Mutating a minibinder against an MqsR family toxin

A lone aspartate stands out among the basic and uncharged residues of the binding site on this target, an MqsR family toxin of a type II toxin-antitoxin system from Bacillales. The starting design was a helical minibinder of 94 residues. Every structure and binding effect described here was computed, not measured.

Target sequence: MPRIAEPREIIDFLTAVKHVAARPGGFDLIPRKETLNVLAEHGWGRSFPRTVVRSLTIRNYSHTDADRDRPGEIWVFGTRIQSVSFYIKLKLDRVDGRHMVRCLSFHPEREGMEPLRFPYQVP

Starting binder sequence: MTLEELADEIFSLFKDYFEREREPEKGREALKLLDIIKEEYEKGSFPYMEENGSEKERVEYFLLKIENLYHYFDNKDEEVERKFKKIERELEKK

A model of the two together, with the target as the first chain:
Amino acid sequence: MPRIAEPREIIDFLTAVKHVAARPGGFDLIPRKETLNVLAEHGWGRSFPRTVVRSLTIRNYSHTDADRDRPGEIWVFGTRIQSVSFYIKLKLDRVDGRHMVRCLSFHPEREGMEPLRFPYQVP
Amino acid sequence: MTLEELADEIFSLFKDYFEREREPEKGREALKLLDIIKEEYEKGSFPYMEENGSEKERVEYFLLKIENLYHYFDNKDEEVERKFKKIERELEKK
Repeated sequence: MPRIAEPREIIDFLTAVKHVAARPGGFDLIPRKETLNVLAEHGWGRSFPRTVVRSLTIRNYSHTDADRDRPGEIWVFGTRIQSVSFYIKLKLDRVDGRHMVRCLSFHPEREGMEPLRFPYQVP
Repeated sequence: MTLEELADEIFSLFKDYFEREREPEKGREALKLLDIIKEEYEKGSFPYMEENGSEKERVEYFLLKIENLYHYFDNKDEEVERKFKKIERELEKK
């Protein structure tokens, strides 16, 4: 079961992510098939996920997973874009003493995925 | 304005804002978190912040973290947001 981070942890993570993603070279969109297909389908550039990530808040937070293949955690967010729920996976990596944001997924939510939870969304 | 004056303005703007919160539990939690963020700023101890960051970067981090706190409570206040954006633009000039 994925863990639900405390609000302070999420605020810390989002602050770091937004700060790092604003740097040249600080945001790395991982070229997954699903992600690239959705960008092409909508005519969105590869910088579009960075602009979406800049607008995320704790209300968009879903859950945090261990990375199965590598050290660190994967932070899952969701947001609606054009009436579709998008699944966004972020990881904060460290390269040469500096952080880099990895956007591991950016695509519509689909059946069979761990569901988006939104524990801090106000009704 | 100096970087330190901008940091003081950020803190004052949001302290005043959260002090006017009508829901007492929300206001107390927001002010508690704001004080923690202020201490992190003063000590240079923000989580994930890289070593040897500039004073400008420290103020940028402070501004971003308070912005995230502001949105944690689903706040929507046009006047506060306008003042925040003005501070952000001044910081960018540094």

That aspartate, Asp12, lay on a target helix with Arg8, Ile11, Thr15, Lys18 and His19. The binder laid its third helix along this surface, reaching as far as target Ile58 and Arg59. Its second helix covered Arg8, and the loop between the two approached target Arg98 and His99. Each variant was made from the best design so far, the incumbent, and compared with it.

1. The predicted affinity conferred by K76L exceeded that of the starting design. Neither lysine nor leucine at this binder loop position held a steady contact with the target. Elsewhere, binder Glu40 gained a salt bridge to target Arg8 and binder Glu57 a hydrogen bond to His19, while binder Glu50 lost its bridge to Arg98. The benefit may have been indirect, perhaps from removing a positive charge near a basic surface. K76L was carried forward.

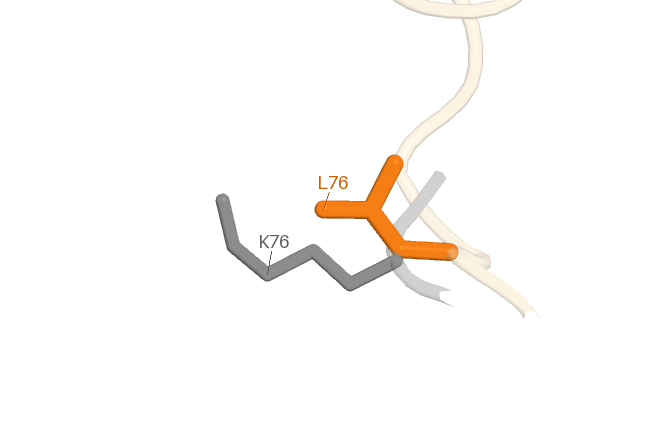
The K76L site, with the old side chain in gray and the new one in orange; target residues, blue in these close-ups, are too distant to appear. Dashes in these pictures mark polar contacts in a single prediction; the text counts only contacts that most of the models share.

2. Under P47N/K65F/N68Y, predicted binding was far worse. No reliable binding arrangement emerged, so the new side chains could not be placed with confidence. In the incumbent, binder Pro47 had rested against target Asp12 from the loop. On helix 3, Lys65 had formed a salt bridge with that aspartate, and Asn68 had hydrogen-bonded to target Thr15 and Lys18. Two aromatic rings could plausibly have crowded this polar center, but no single mutation could be blamed.

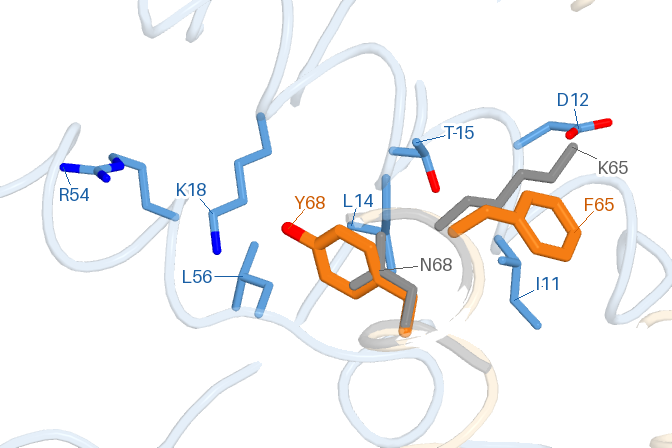
N68Y and K65F, with target residues including Ile11, Asp12, Thr15 and Lys18.

3. The L64N/Y72Q variant was expected to bind far more weakly than the incumbent. Both mutations lay on helix 3. Binder Leu64 had sat against target Thr15, Lys18 and His19, whereas asparagine only grazed Thr15 and His19. Binder Tyr72 had spanned target Pro7, Ile58 and Tyr120; glutamine kept Ile58 and picked up Ile11, but reached neither ring. Each change traded nonpolar surface for an amide, and either or both may have loosened the fit.

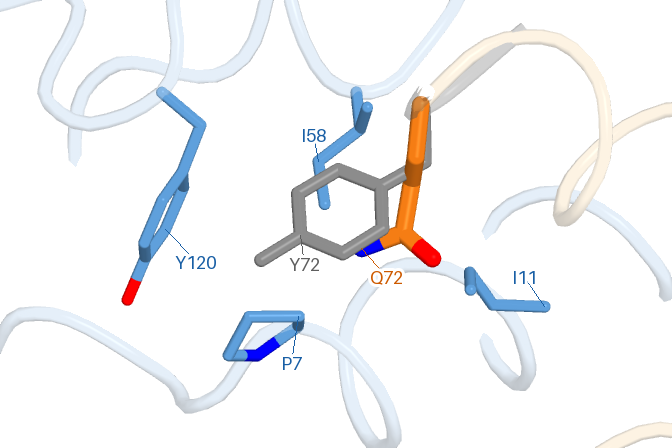
Y72Q, with target Pro7, Ile11, Ile58 and Tyr120.

4. H71S was predicted to be roughly neutral for binding. Serine at this helix 3 position still lay against target Thr57, although the backbone hydrogen bond that binder His71 had made to target Arg59 was no longer seen. Farther off, binder Glu50 regained its bridge to Arg98, and binder Tyr61 lost touch with Ala16. The imidazole apparently offered little that a small polar side chain could not. The incumbent was kept.

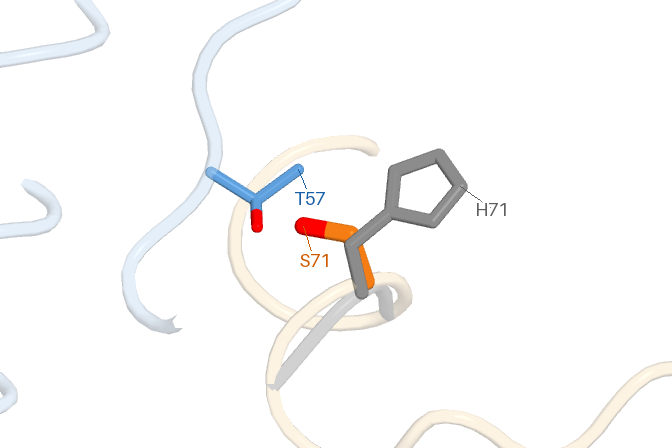
H71S, with target Thr57.

5. E50L/N68D was predicted to render the binder far less potent at binding the target. Binder Glu50 had bridged to target Arg23, touched Arg98 and hydrogen-bonded to the His99 backbone; leucine merely brushed Arg23. Binder Asp68 looked well accommodated, hydrogen-bonding to target Thr15 and forming a salt bridge with Lys18. Losing an acid beside the arginines may have been costly, as may partly burying a charge at position 68. The pair did not separate these possibilities.

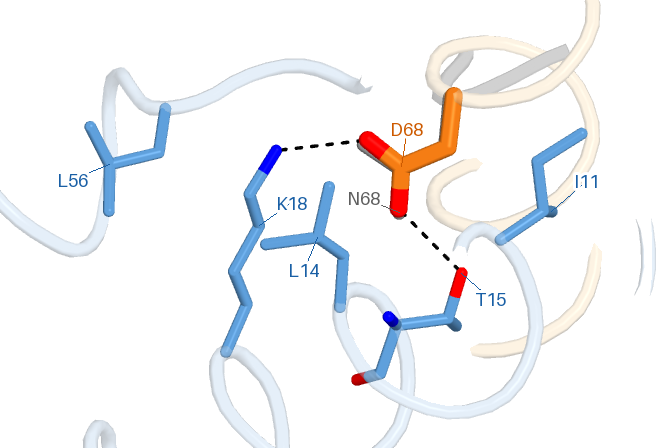
N68D, with target residues including Ile11, Thr15 and Lys18.

6. N68W in the binder gave a far poorer predicted binder than the incumbent. Here position 68 was changed alone. Tryptophan lay against target Ile11 and Ile58 but gave up the asparagine's hydrogen bonds to Thr15 and Lys18. Nearby, binder His71, Tyr72 and Asp74 lost their contacts with target Thr57, Tyr120 and Val122, respectively, which suggested that the indole had displaced this end of the helix. New hydrophobic contact evidently did not make up for the small amide's fit.

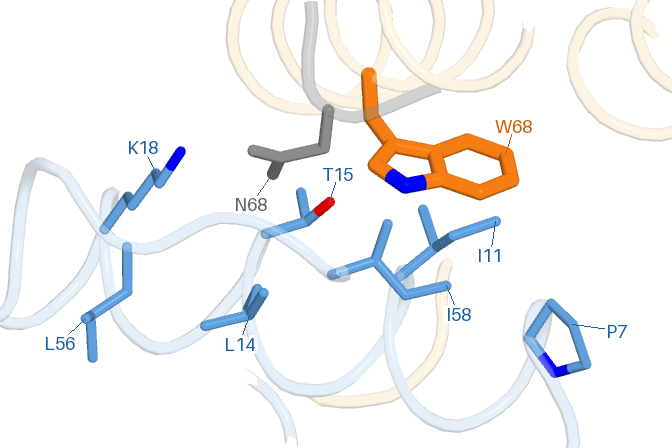
N68W, with target residues including Ile11, Thr15, Lys18 and Ile58.

7. The computed affinity conferred by E40I trailed that of the incumbent by a wide margin. Binder Glu40, on helix 2, had paired with target Arg8 while sitting close to the like charge of Asp12. Isoleucine removed that repulsion, but it also removed the salt bridge and found no steady contact of its own. Binder Pro47 and Tyr48 came away from Asp12 as well, and Tyr48 lost its backbone hydrogen bond to target His99. The attraction to Arg8 was probably worth more than the repulsion cost.

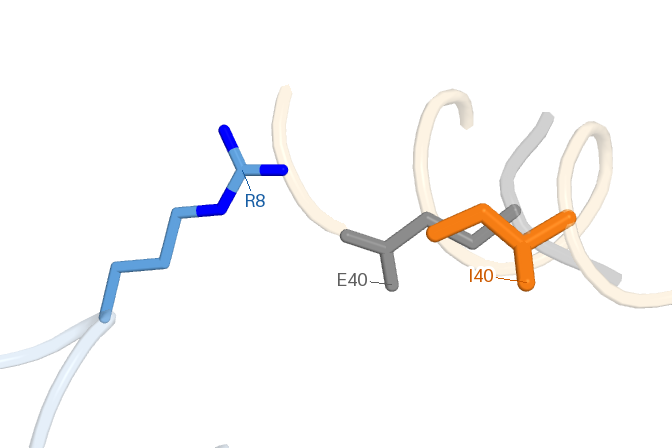
E40I, with target Arg8.

8. Under I36F/L64E/Y72M, modelled binding was worse. Phenylalanine at binder position 36, on helix 2, met target Arg8 as isoleucine had, but the neighboring Glu40 lost its bridge to that arginine. Binder Glu64 kept target Thr15 and Lys18 without reaching His19, and binder Met72 kept Pro7 and Ile58 without reaching Tyr120. A new bridge from binder Glu57 to Arg23 did not rescue the variant. Several modest losses may have added up.

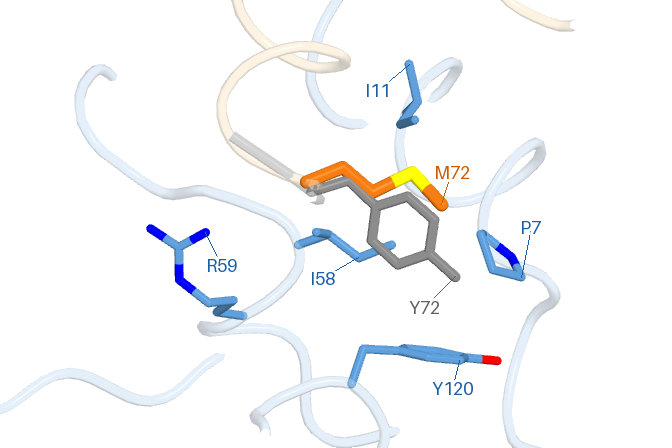
Y72M, with target Pro7, Ile11, Ile58, Arg59 and Tyr120.

9. The E50S/Y61G/N68L variant was expected to show far weaker binding than the incumbent. Binder Ser50 hardly reached target Arg23. On helix 3, binder Tyr61 had covered target Thr15, Ala16 and His19 and hydrogen-bonded to the Ala16 backbone; glycine, which also tends to destabilize helices, left only a glancing contact with Thr15. Binder Leu68 found target Ile11, Leu14 and Thr57 but could not replace the asparagine's hydrogen bonds. Binder Glu57 and Leu64 also lost interactions with His19, so the damage appeared widely spread.

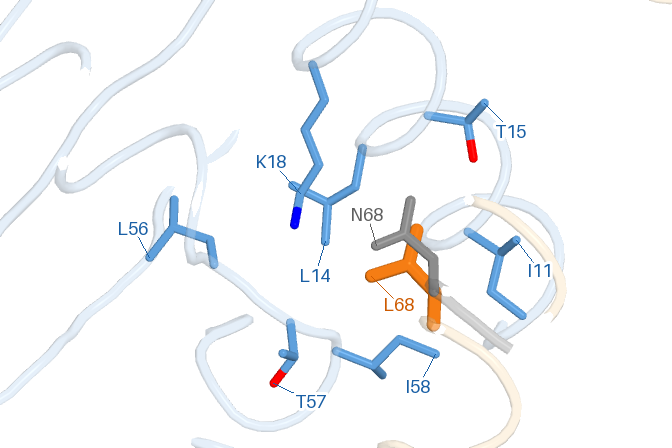
N68L, with target residues including Ile11, Leu14, Thr15, Lys18 and Thr57.

10. E40Y/Y48A/Y72Q was predicted to be strongly unfavorable for binding. The complex could not be modelled with any confidence, leaving only the old contacts to reason from. Binder Tyr48 had reached from its loop to target Asp12, Ala16 and Leu92, and alanine could hardly cover the same area. The variant also removed the acid facing target Arg8 and the ring facing Pro7, Ile58 and Tyr120. Weakening separate anchors at once was a plausible cause, though their shares remained unknown.

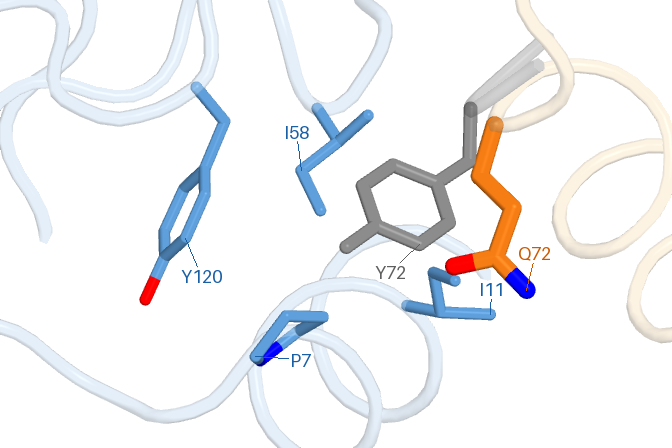
Y72Q, with target Pro7, Ile11, Ile58 and Tyr120.

11. M49L/I66V/F73I was predicted to make the binder more potent than the incumbent. In the binder loop, Leu49 settled against target His19, where methionine had made no steady contact, and the adjacent Tyr48 added packing against target His99. Position 66 on helix 3 had no steady target contact before or after. Ile73, in the following loop, kept the backbone hydrogen bond to target Arg59, which needs no particular side chain. The extra cover for His19 was an appealing explanation, but it was not isolated. All three mutations were carried forward.

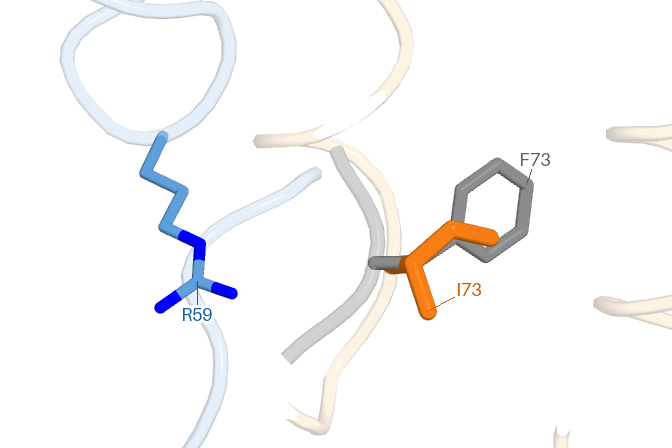
F73I, with target Arg59.

12. E4K in the binder was likely on par with the incumbent in predicted binding. Neither side chain at this helix 1 position engaged the target, and no contacts changed elsewhere. Reversing a charge away from the interface apparently mattered little, and the mutation was not retained.

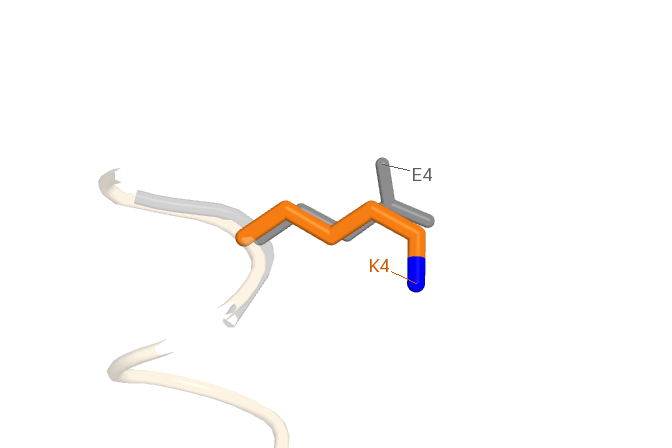
The E4K site, with no target residue near enough to draw.

13. The predicted affinity conferred by E50D about equaled that of the incumbent. This was despite the shorter acid losing the salt bridges to target Arg23 and Arg98 and the hydrogen bond to the His99 backbone. Binder Pro47 and Tyr48 also left Asp12, and Tyr48 lost its backbone bond to His99. The contacts did not explain the outcome; these loop interactions may simply have contributed little. That cast some suspicion on N68D in variant 5, although aspartate, unlike leucine, preserved the charge at position 50. Glu50 stayed.

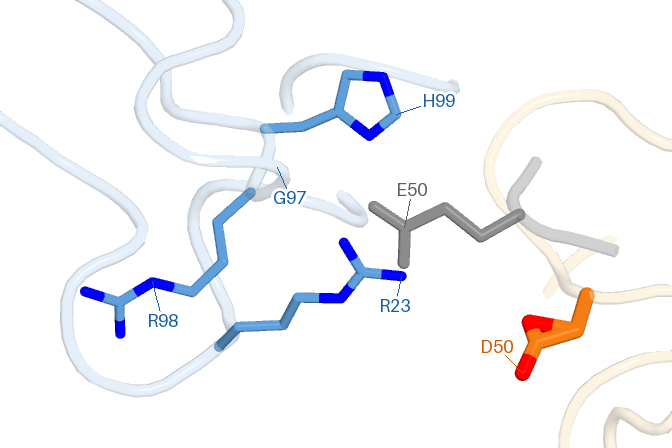
E50D, with target Arg23, Gly97, Arg98 and His99.

14. Under L64F, computed binding was far worse. Phenylalanine still touched target His19 but lost the leucine's contacts with Thr15 and Lys18. Along the same binder helix, Glu57 lost its hydrogen bond to His19 and Tyr61 its bond to the Ala16 backbone. Hydrophobicity alone was therefore unlikely to be enough here. Taken with the asparagine and glutamate variants, this suggested that leucine's shape suited the space, while a rigid ring disturbed the seating of the helix.

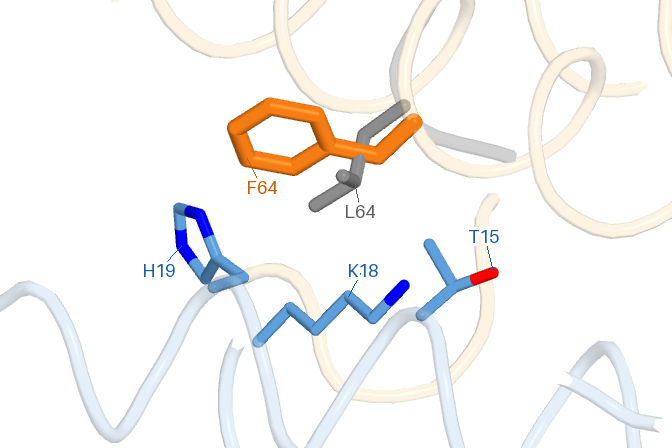
L64F, with target Thr15, Lys18 and His19.

15. The K65N/D74Y variant was expected to bind more weakly than the incumbent. Binder Lys65 had laid its aliphatic stem along target Ile11 and Thr15 and paired with Asp12. The shorter, neutral asparagine engaged only Thr15. In the loop after helix 3, binder Tyr74 gave up the aspartate's contact with target Val122 and just skimmed Arg59. New hydrogen bonds from binder Tyr72 and Asn75 to Arg59 did not compensate. The lost salt bridge was a reasonable suspect, though its effect was not separated from that of D74Y.

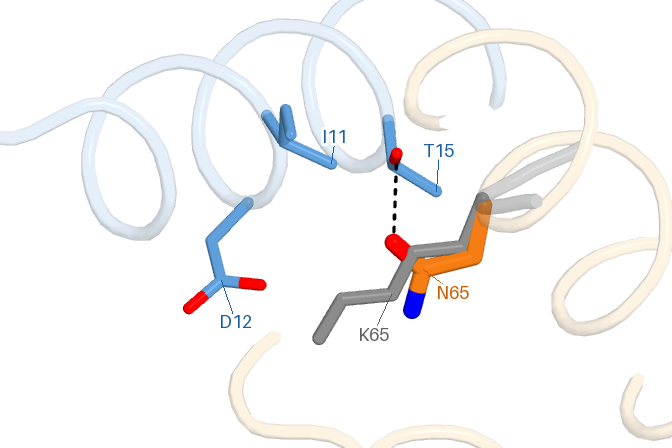
K65N, with target Ile11, Asp12 and Thr15.

16. I10T/P24K was predicted to be favorable for binding. Neither binder position, 10 in helix 1 or 24 in a loop, held a steady target contact before or after. The only gain was a backbone hydrogen bond from binder Asp74 to target Arg59. A subtle adjustment of the fold was possible, but the contacts did not reveal how either mutation helped. Both were carried forward.

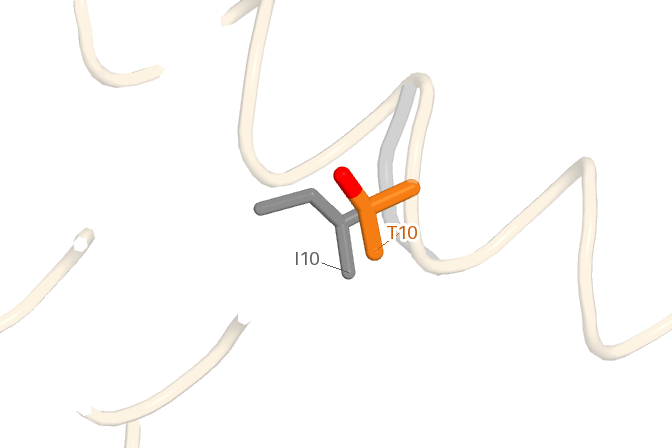
The I10T site, with no target residue near enough to draw.

The best design overall was variant 16, carrying I10T/P24K/M49L/I66V/F73I/K76L. Its modelled interface was confident, and its predicted binding was far better than that of the starting design.

Final binder sequence: MTLEELADETFSLFKDYFEREREKEKGREALKLLDIIKEEYEKGSFPYLEENGSEKERVEYFLLKVENLYHYIDNLDEEVERKFKKIERELEKK

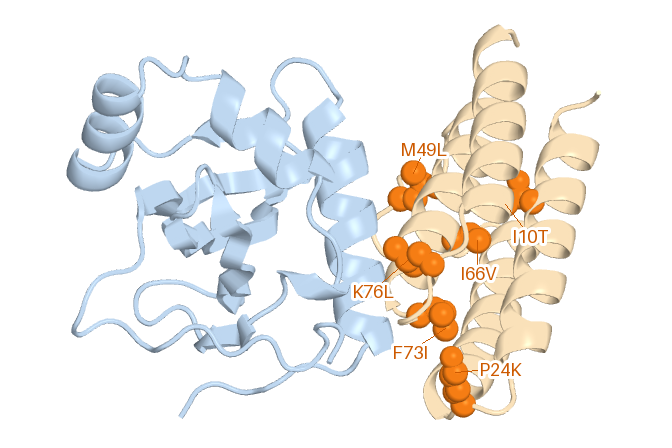
The final complex, with the target in pale blue, the binder in pale orange and the side chains that differ from the start as orange spheres.

For this target, the predictions favored a closely fitted helix 3 with an acid beside it on helix 2. Single mutations gave the clearest evidence, supporting a small, neutral hydrogen-bonding side chain, binder Asn68, at target Thr15 and Lys18; a branched aliphatic one, Leu64, across Thr15, Lys18 and His19; and an acid, Glu40, opposite Arg8. Combined mutations gave weaker support for a long basic side chain, binder Lys65, at target Asp12, and for tyrosines at binder positions 48, 61 and 72, covering the patches around target Leu92, Ala16 and Ile58, respectively.

The predicted gains came from the margins and the scaffold, where binder Leu49 ended up against target His19 and Leu76 against Arg59, and backbone hydrogen bonds also engaged Arg59. Binder positions 4, 50 and 71 tolerated the single substitutions tried. The predictions argued against large rings at 64 or 68, against trading the acid at 40 for a hydrophobic residue, and against stripping several anchoring side chains at once.